# Fitting a minibinder to the helices of an ArsR/SmtB regulator

The surface this binder covers is a mostly helical, leucine-rich patch with charged side chains around its edges. It belongs to an ArsR/SmtB family metalloregulator transcription factor from Methanonatronarchaeia.

Target sequence, possibly a single domain: MQELFKALGSEHRITLLEALLKEDDYICICELEDLIDRDRSVVYRHFKKLEEANLIKTRRKGKRLECKVKHPDKTKKLLETAKKLE

Starting 67-residue minibinder: SNNSNFSPMSIEELRAFIRAVLKVIGEPEIKFTDEEIKELVKLAKKYGIKTRVQFAVFIWLYVEARR

The predicted pose of the binder on its target:
């Protein structure tokens, strides 16, 4: 429970989530490293928090970690709705 | 269209925002009392949630966790 809510306290993680929503399939987290921070350990931790919150799912493909949004349509509509309600 | 902070919202604005989020996540029948809304805001602030986008996702996960 607390881990889920802690995952939401970083604007970086929302930015990563939005970037993942532009993809239809699994994408290597290495392709998104420059979006937030060039420190790979920091970026990896953001993805682990999103996975712990059940917002993304991950898989290993060789040496690479790939991810995608777990509920892409619901997540996309929610983010769009939240932005419109200003 | 800007992603603005949720904290300045009145209780009435919060209720409308929460209702809209609940409709999107498929839970339109859930109602929060004013006291529950205030506690939800307090909890969100505790976890560093600042923007309406973050708050919307927070509401979604909060509802999922309480099932």
């Amino acid at each position: 429970m607390q881990e889920l809510f802690k995952a939401l306290g970083s604007e970086h993680r929302i930015t990563l989530l939005e970037a993942l929503l532009k993809e239809d399939d699994y994408i290597c987290i290495c392709e998104l490293e420059d979006l937030i921070d060039r420190d790979r350990s920091v970026v990896y931790r953001h993805f682990k928090k999103l996975e712990e919150a059940n917002l993304i799912k991950t898989r290993r493909k060789g040496k690479r970690l790939e991810c995608k949004v777990k509920h892409p349509d619901k997540t996309k509509k929610l983010l769009e709705t939240a932005k419109k309600l200003e | 269209s800007n992603n603005s902070n949720f904290s300045p919202m009145s209780i009435e604005e919060l209720r409308a925002f929460i209702r809209a989020v609940l409709k999107v996540i498929g839970e339109p029948e859930i109602k929060f009392t004013d006291e529950e809304i205030k506690e939800l805001v307090k909890l969100a602030k505790k976890y560093g949630i600042k923007t309406r986008v973050q708050f919307a996702v927070f509401i979604w996960l909060y509802v999922e966790a309480r099932r």

Every structure here is a model, and every effect on binding comes from a computed interface score rather than a measurement.

The binder's helix 3 supplies most of the starting interface. Its helix 1 lies against the target's last helix, and its helix 2 meets the target's first. Each variant is made from, and compared with, the working design, meaning the best one so far.

## The rim and the hydrophobic center

The first variant combines S1T, Y47N and A65I, and is a poorer predicted binder. Originally, binder S1 grazes target K83 and E86, Y47 in helix 2 rests on target Q2, F5 and K6, and A65 in helix 3 meets target M1. Losing the aromatic ring may matter, but the variant has no reliable pose and the replacements cannot be judged separately.

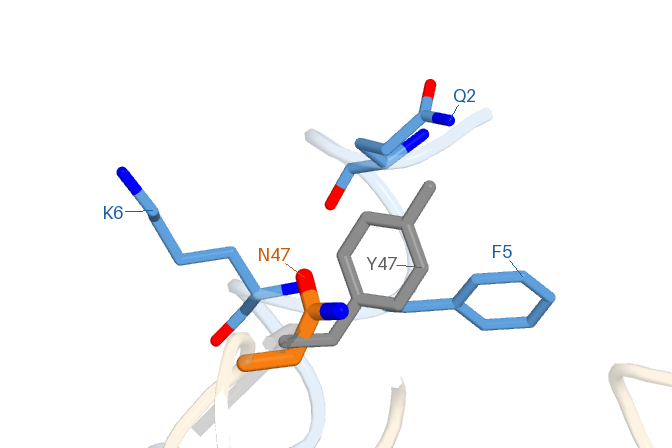
Y47N beside target Q2, F5 and K6, with the old side chain gray, the new one orange and target residues blue. Only one of the repeated predictions is pictured each time, with dashes for its possible hydrogen bonds; a bond that most other predictions lack is treated as absent in the text.

With L43V, Y47F and W60Y together, the modelled interaction gets weaker. Binder L43 and Y47 normally share target F5, while W60 in helix 3 spans target L55, H71, K74, T75 and L78. Each replacement trims a side chain, so lost packing is plausible, although the new contacts are uncertain.

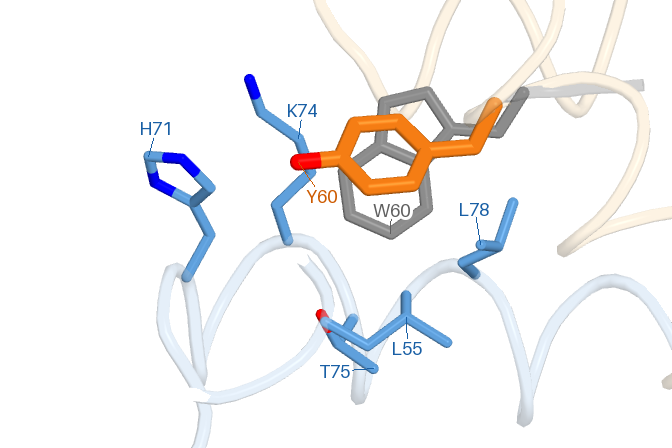
W60Y with target L55, H71, K74, T75 and L78.

A56I alone is inferior by the score. This helix 3 alanine sits against target L78. The variant cannot be placed confidently, perhaps because a branched side chain needs more room than the methyl it replaces.

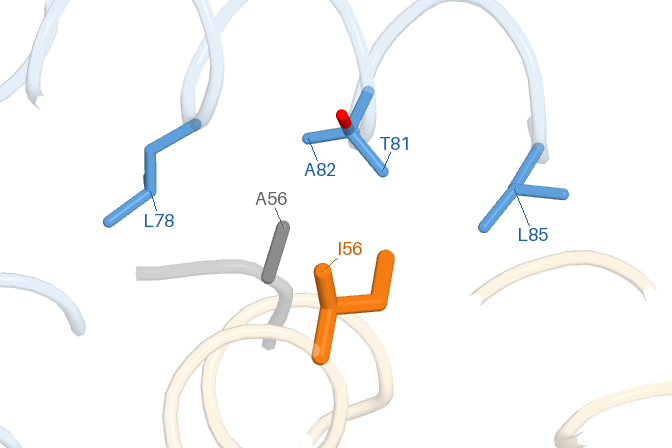
A56I near target L78, T81, A82 and L85.

V24Y is predicted to diminish binding. From helix 1, the valine nestles against target K77, L78 and T81. No dependable arrangement emerges for tyrosine, whose ring may be too long for that niche.

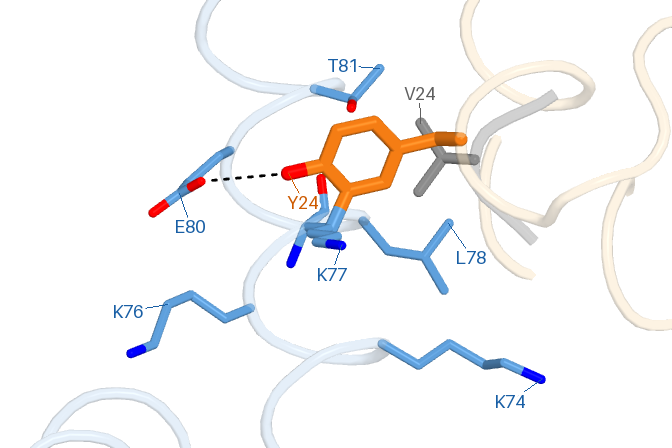
V24Y alongside target K74, K77, L78 and T81.

For V57W, predicted binding is weaker. The valine, in helix 3, contacts target L8 and L55. Tryptophan is also hydrophobic, but its rigid double ring could hold the helices apart, a guess that the uncertain model cannot confirm.

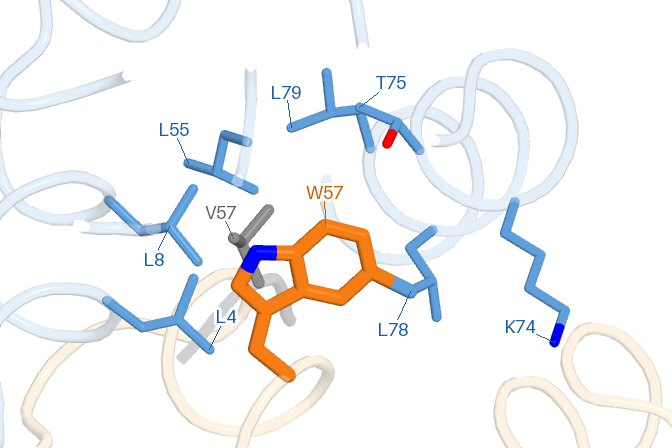
V57W among target L8, L55, L78 and L79.

Combining V53I, A56F and W60Y in helix 3 gives a poorer predicted binder. Beforehand, binder V53 touches target L79 and K83, and binder A56 and W60 share target L78. Afterwards the pose is unreliable. Redistributing bulk along this face may spoil the fit, though no single replacement can be blamed.

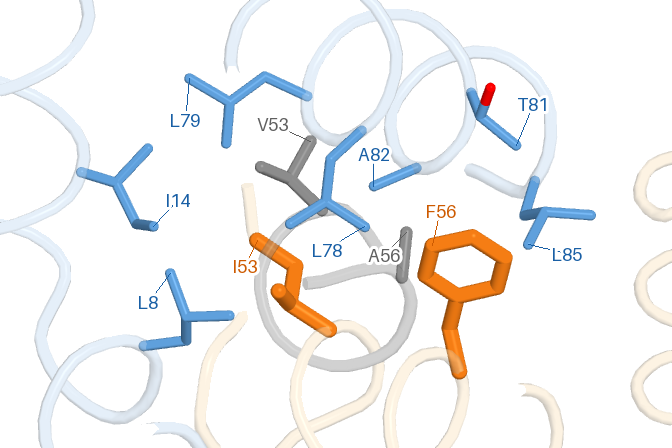
V53I and A56F with target I14, L78, L79 and A82.

A56M makes the modelled interaction weaker. Methionine is unbranched and flexible, yet it finds no convincing placement where alanine meets target L78. Taken with A56I, this suggests that size is the difficulty. The starting sequence remains the working design.

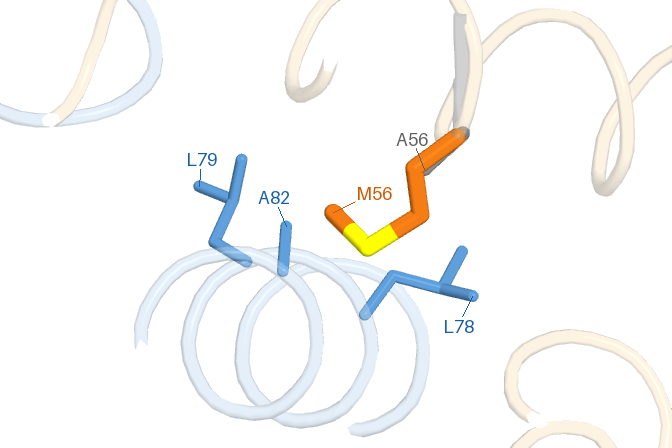
A56M beside target L78, L79 and A82.

## Along the target's last helix and C terminus

S4A leaves predicted binding about the same. The serine, in the binder's N-terminal loop, leans on target E86, which alanine only brushes. That contact apparently contributes little.

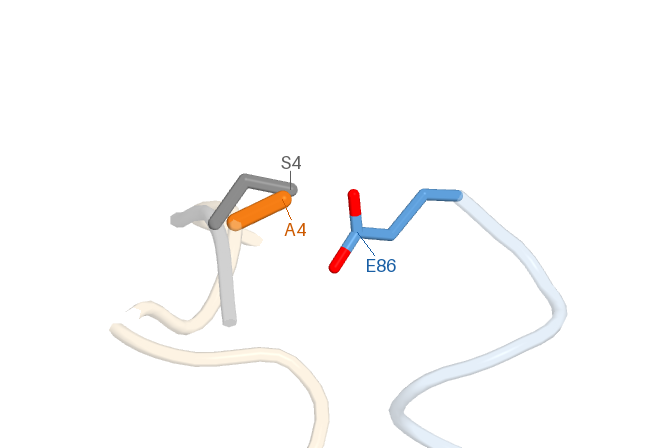
S4A next to target E86.

N3H is roughly level by the score. Neither asparagine nor histidine holds a steady target contact from this loop. Elsewhere, binder T51 picks up target E11 and binder V53 picks up target I14, without evident benefit.

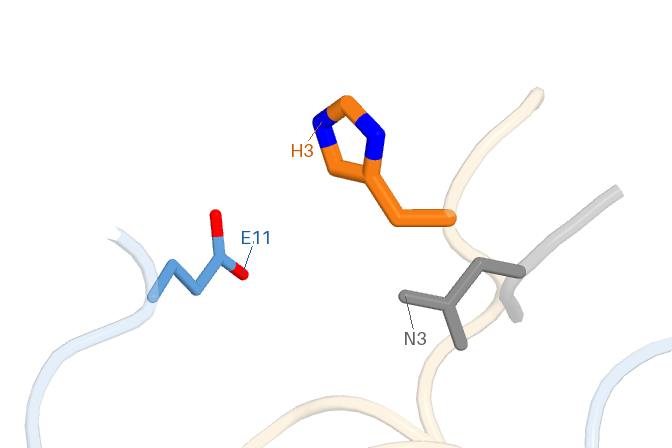
N3H shown with target E11.

With R52K, the modelled interaction is essentially unchanged. In helix 3, lysine reproduces arginine's hydrogen bond to the backbone of target L85 and its packing on target E86, while binder V53 adds a contact with target A82. None of these neutral replacements is carried forward.

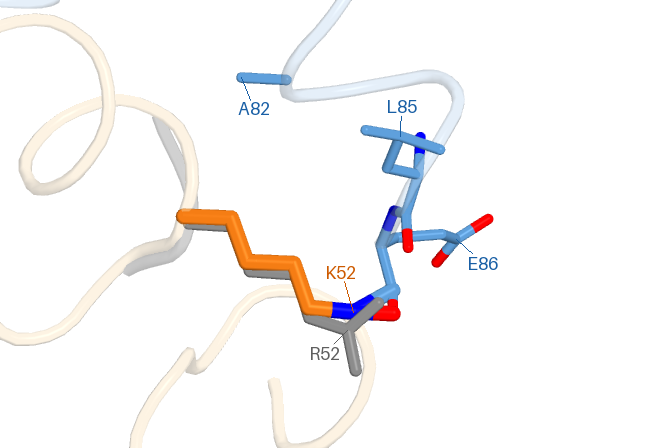
R52K with target A82, L85 and E86.

R52D, at the same position, is inferior by the score. The variant has no trustworthy pose, but chemistry offers a likely reason. Aspartate is short, cannot donate the side-chain hydrogen bond that arginine or lysine can, and brings negative charge toward target E86.

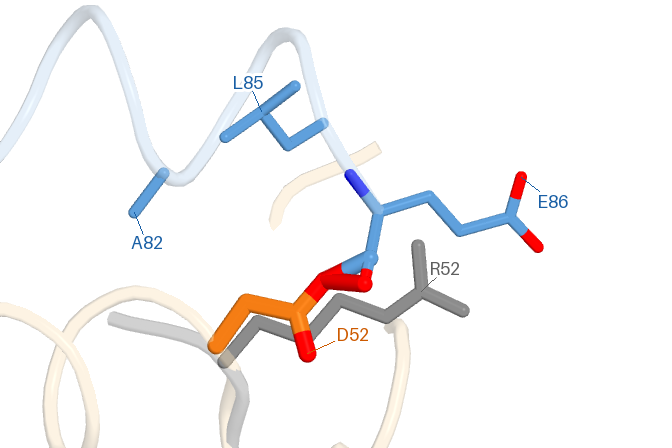
R52D with target A82, L85 and E86.

I25Q yields weaker predicted binding. The helix 1 isoleucine only skims target K74 and L78, and glutamine's placement is unresolved, so the contacts explain little. A nonpolar residue here may support the binder's own fold. The working design stays as it is.

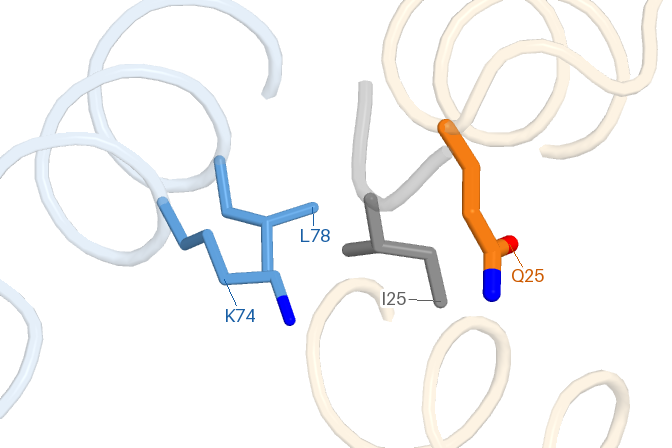
I25Q near target K74 and L78.

## Helix 3 and the loop leading into it

L61K is predicted to boost binding greatly. Leucine lies against target L8 and L55. Lysine keeps both, reaches target L4 and hydrogen bonds to the backbone of target A53. Its hydrocarbon stem seems to do leucine's job while its amine adds a polar anchor. Elsewhere, binder T51 gains target E11 and binder L43 loses target F5. This variant becomes the working design.

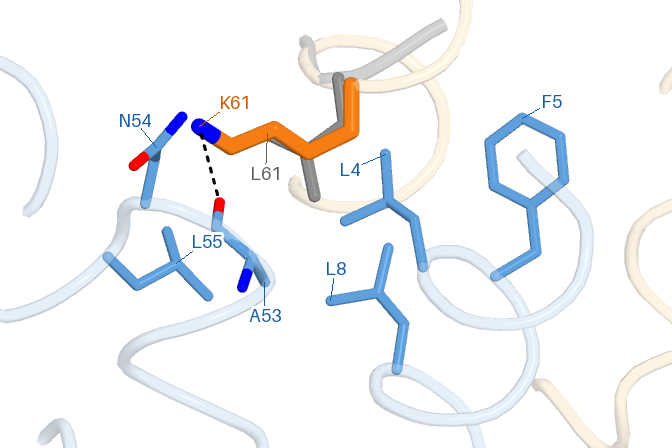
L61K among target L4, L8, A53, N54 and L55.

On that background, F58L is a far poorer predicted binder. The phenylalanine packs against target F5, and with leucine the complex is no longer modelled with confidence. A broad aromatic face probably matters here beyond simple hydrophobicity, and F58 stays.

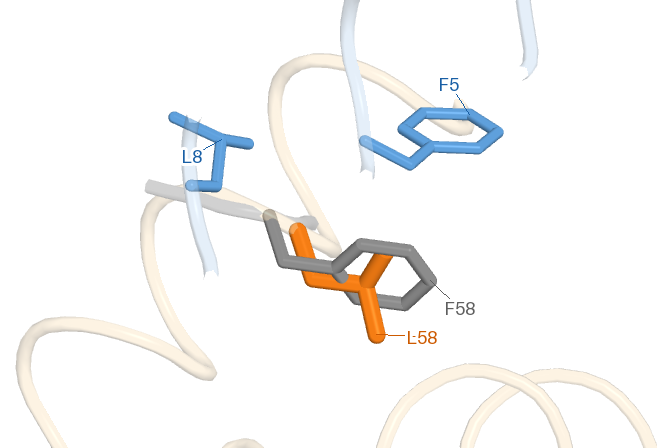
F58L, laid onto the earlier design's pose, with target F5 and L8.

N3H, K50R and V53K together are superior by the score. Binder H3 now lightly touches target E86. In the loop before helix 3, R50 forms a salt bridge with target E11, which lysine only grazed. Binder K53 retains valine's contacts with target I14 and L79, gives up target K83 and forms a salt bridge with target E18.

Pairing with the glutamates is the likely benefit, especially as N3H alone is neutral on the starting sequence, but neither basic replacement is tested by itself. All three enter the working design.

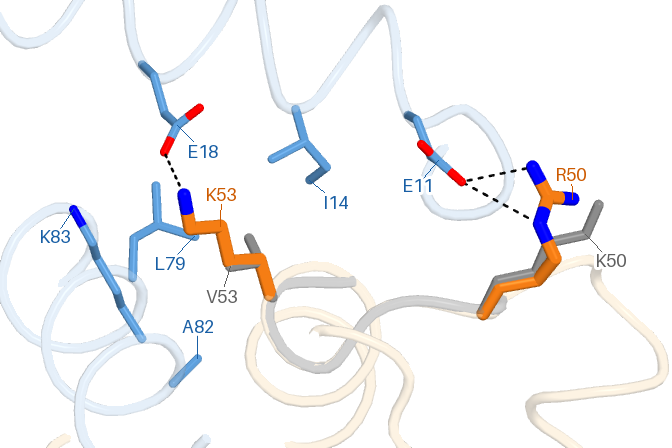
V53K and K50R with target E11, I14, E18 and L79.

With V57L, the modelled interaction gets stronger. Valine touches target L8 and L55, whereas leucine keeps L8 and exchanges L55 for target L78 and L79. Compared with V57W, tried on the starting sequence, this suggests room for a modest aliphatic extension but not a large ring. The replacement is kept.

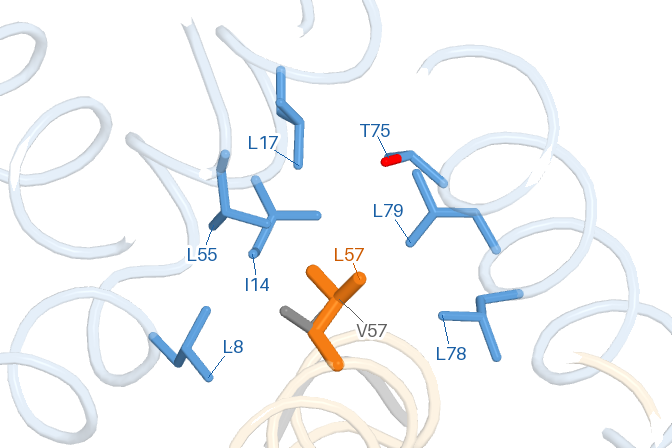
V57L among target L8, L55, L78 and L79.

## The whole interface

The best design overall carries N3H, K50R, V53K, V57L and L61K, and is a far better predicted binder than the start. In its confidently modelled interface, binder K61 hydrogen bonds to the backbones of target A53 and N54. The salt bridge from binder K53 to target E18 persists, while that from binder R50 is no longer among the steady contacts.

Final sequence: SNHSNFSPMSIEELRAFIRAVLKVIGEPEIKFTDEEIKELVKLAKKYGIRTRKQFALFIWKYVEARR

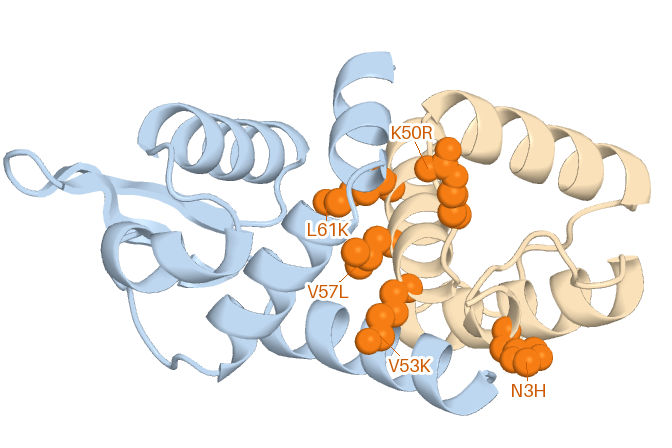
The final complex, with the target pale blue, the binder pale orange and side chains that differ from the start as orange spheres.

The predictions favor a closely fitted hydrophobic center. That means leucine at binder position 57 against target L8, L78 and L79, a small alanine at binder 56, and an aromatic ring at binder 58 facing target F5. Binder W60 and Y47 supply broad packing and seem worth retaining, although they are only replaced in combinations. Along helix 1, the models prefer the nonpolar V24 and I25.

Around that center, they favor long, positively charged binder side chains: lysine at 61 for the target backbone at A53 and N54, arginine or lysine at 52 for the target's C terminus, and probably lysine at 53 for target E18. The binder changes to avoid are extra bulk at 56, large rings at 24 or 57, glutamine at 25, negative charge at 52 and, above all, loss of the ring at 58.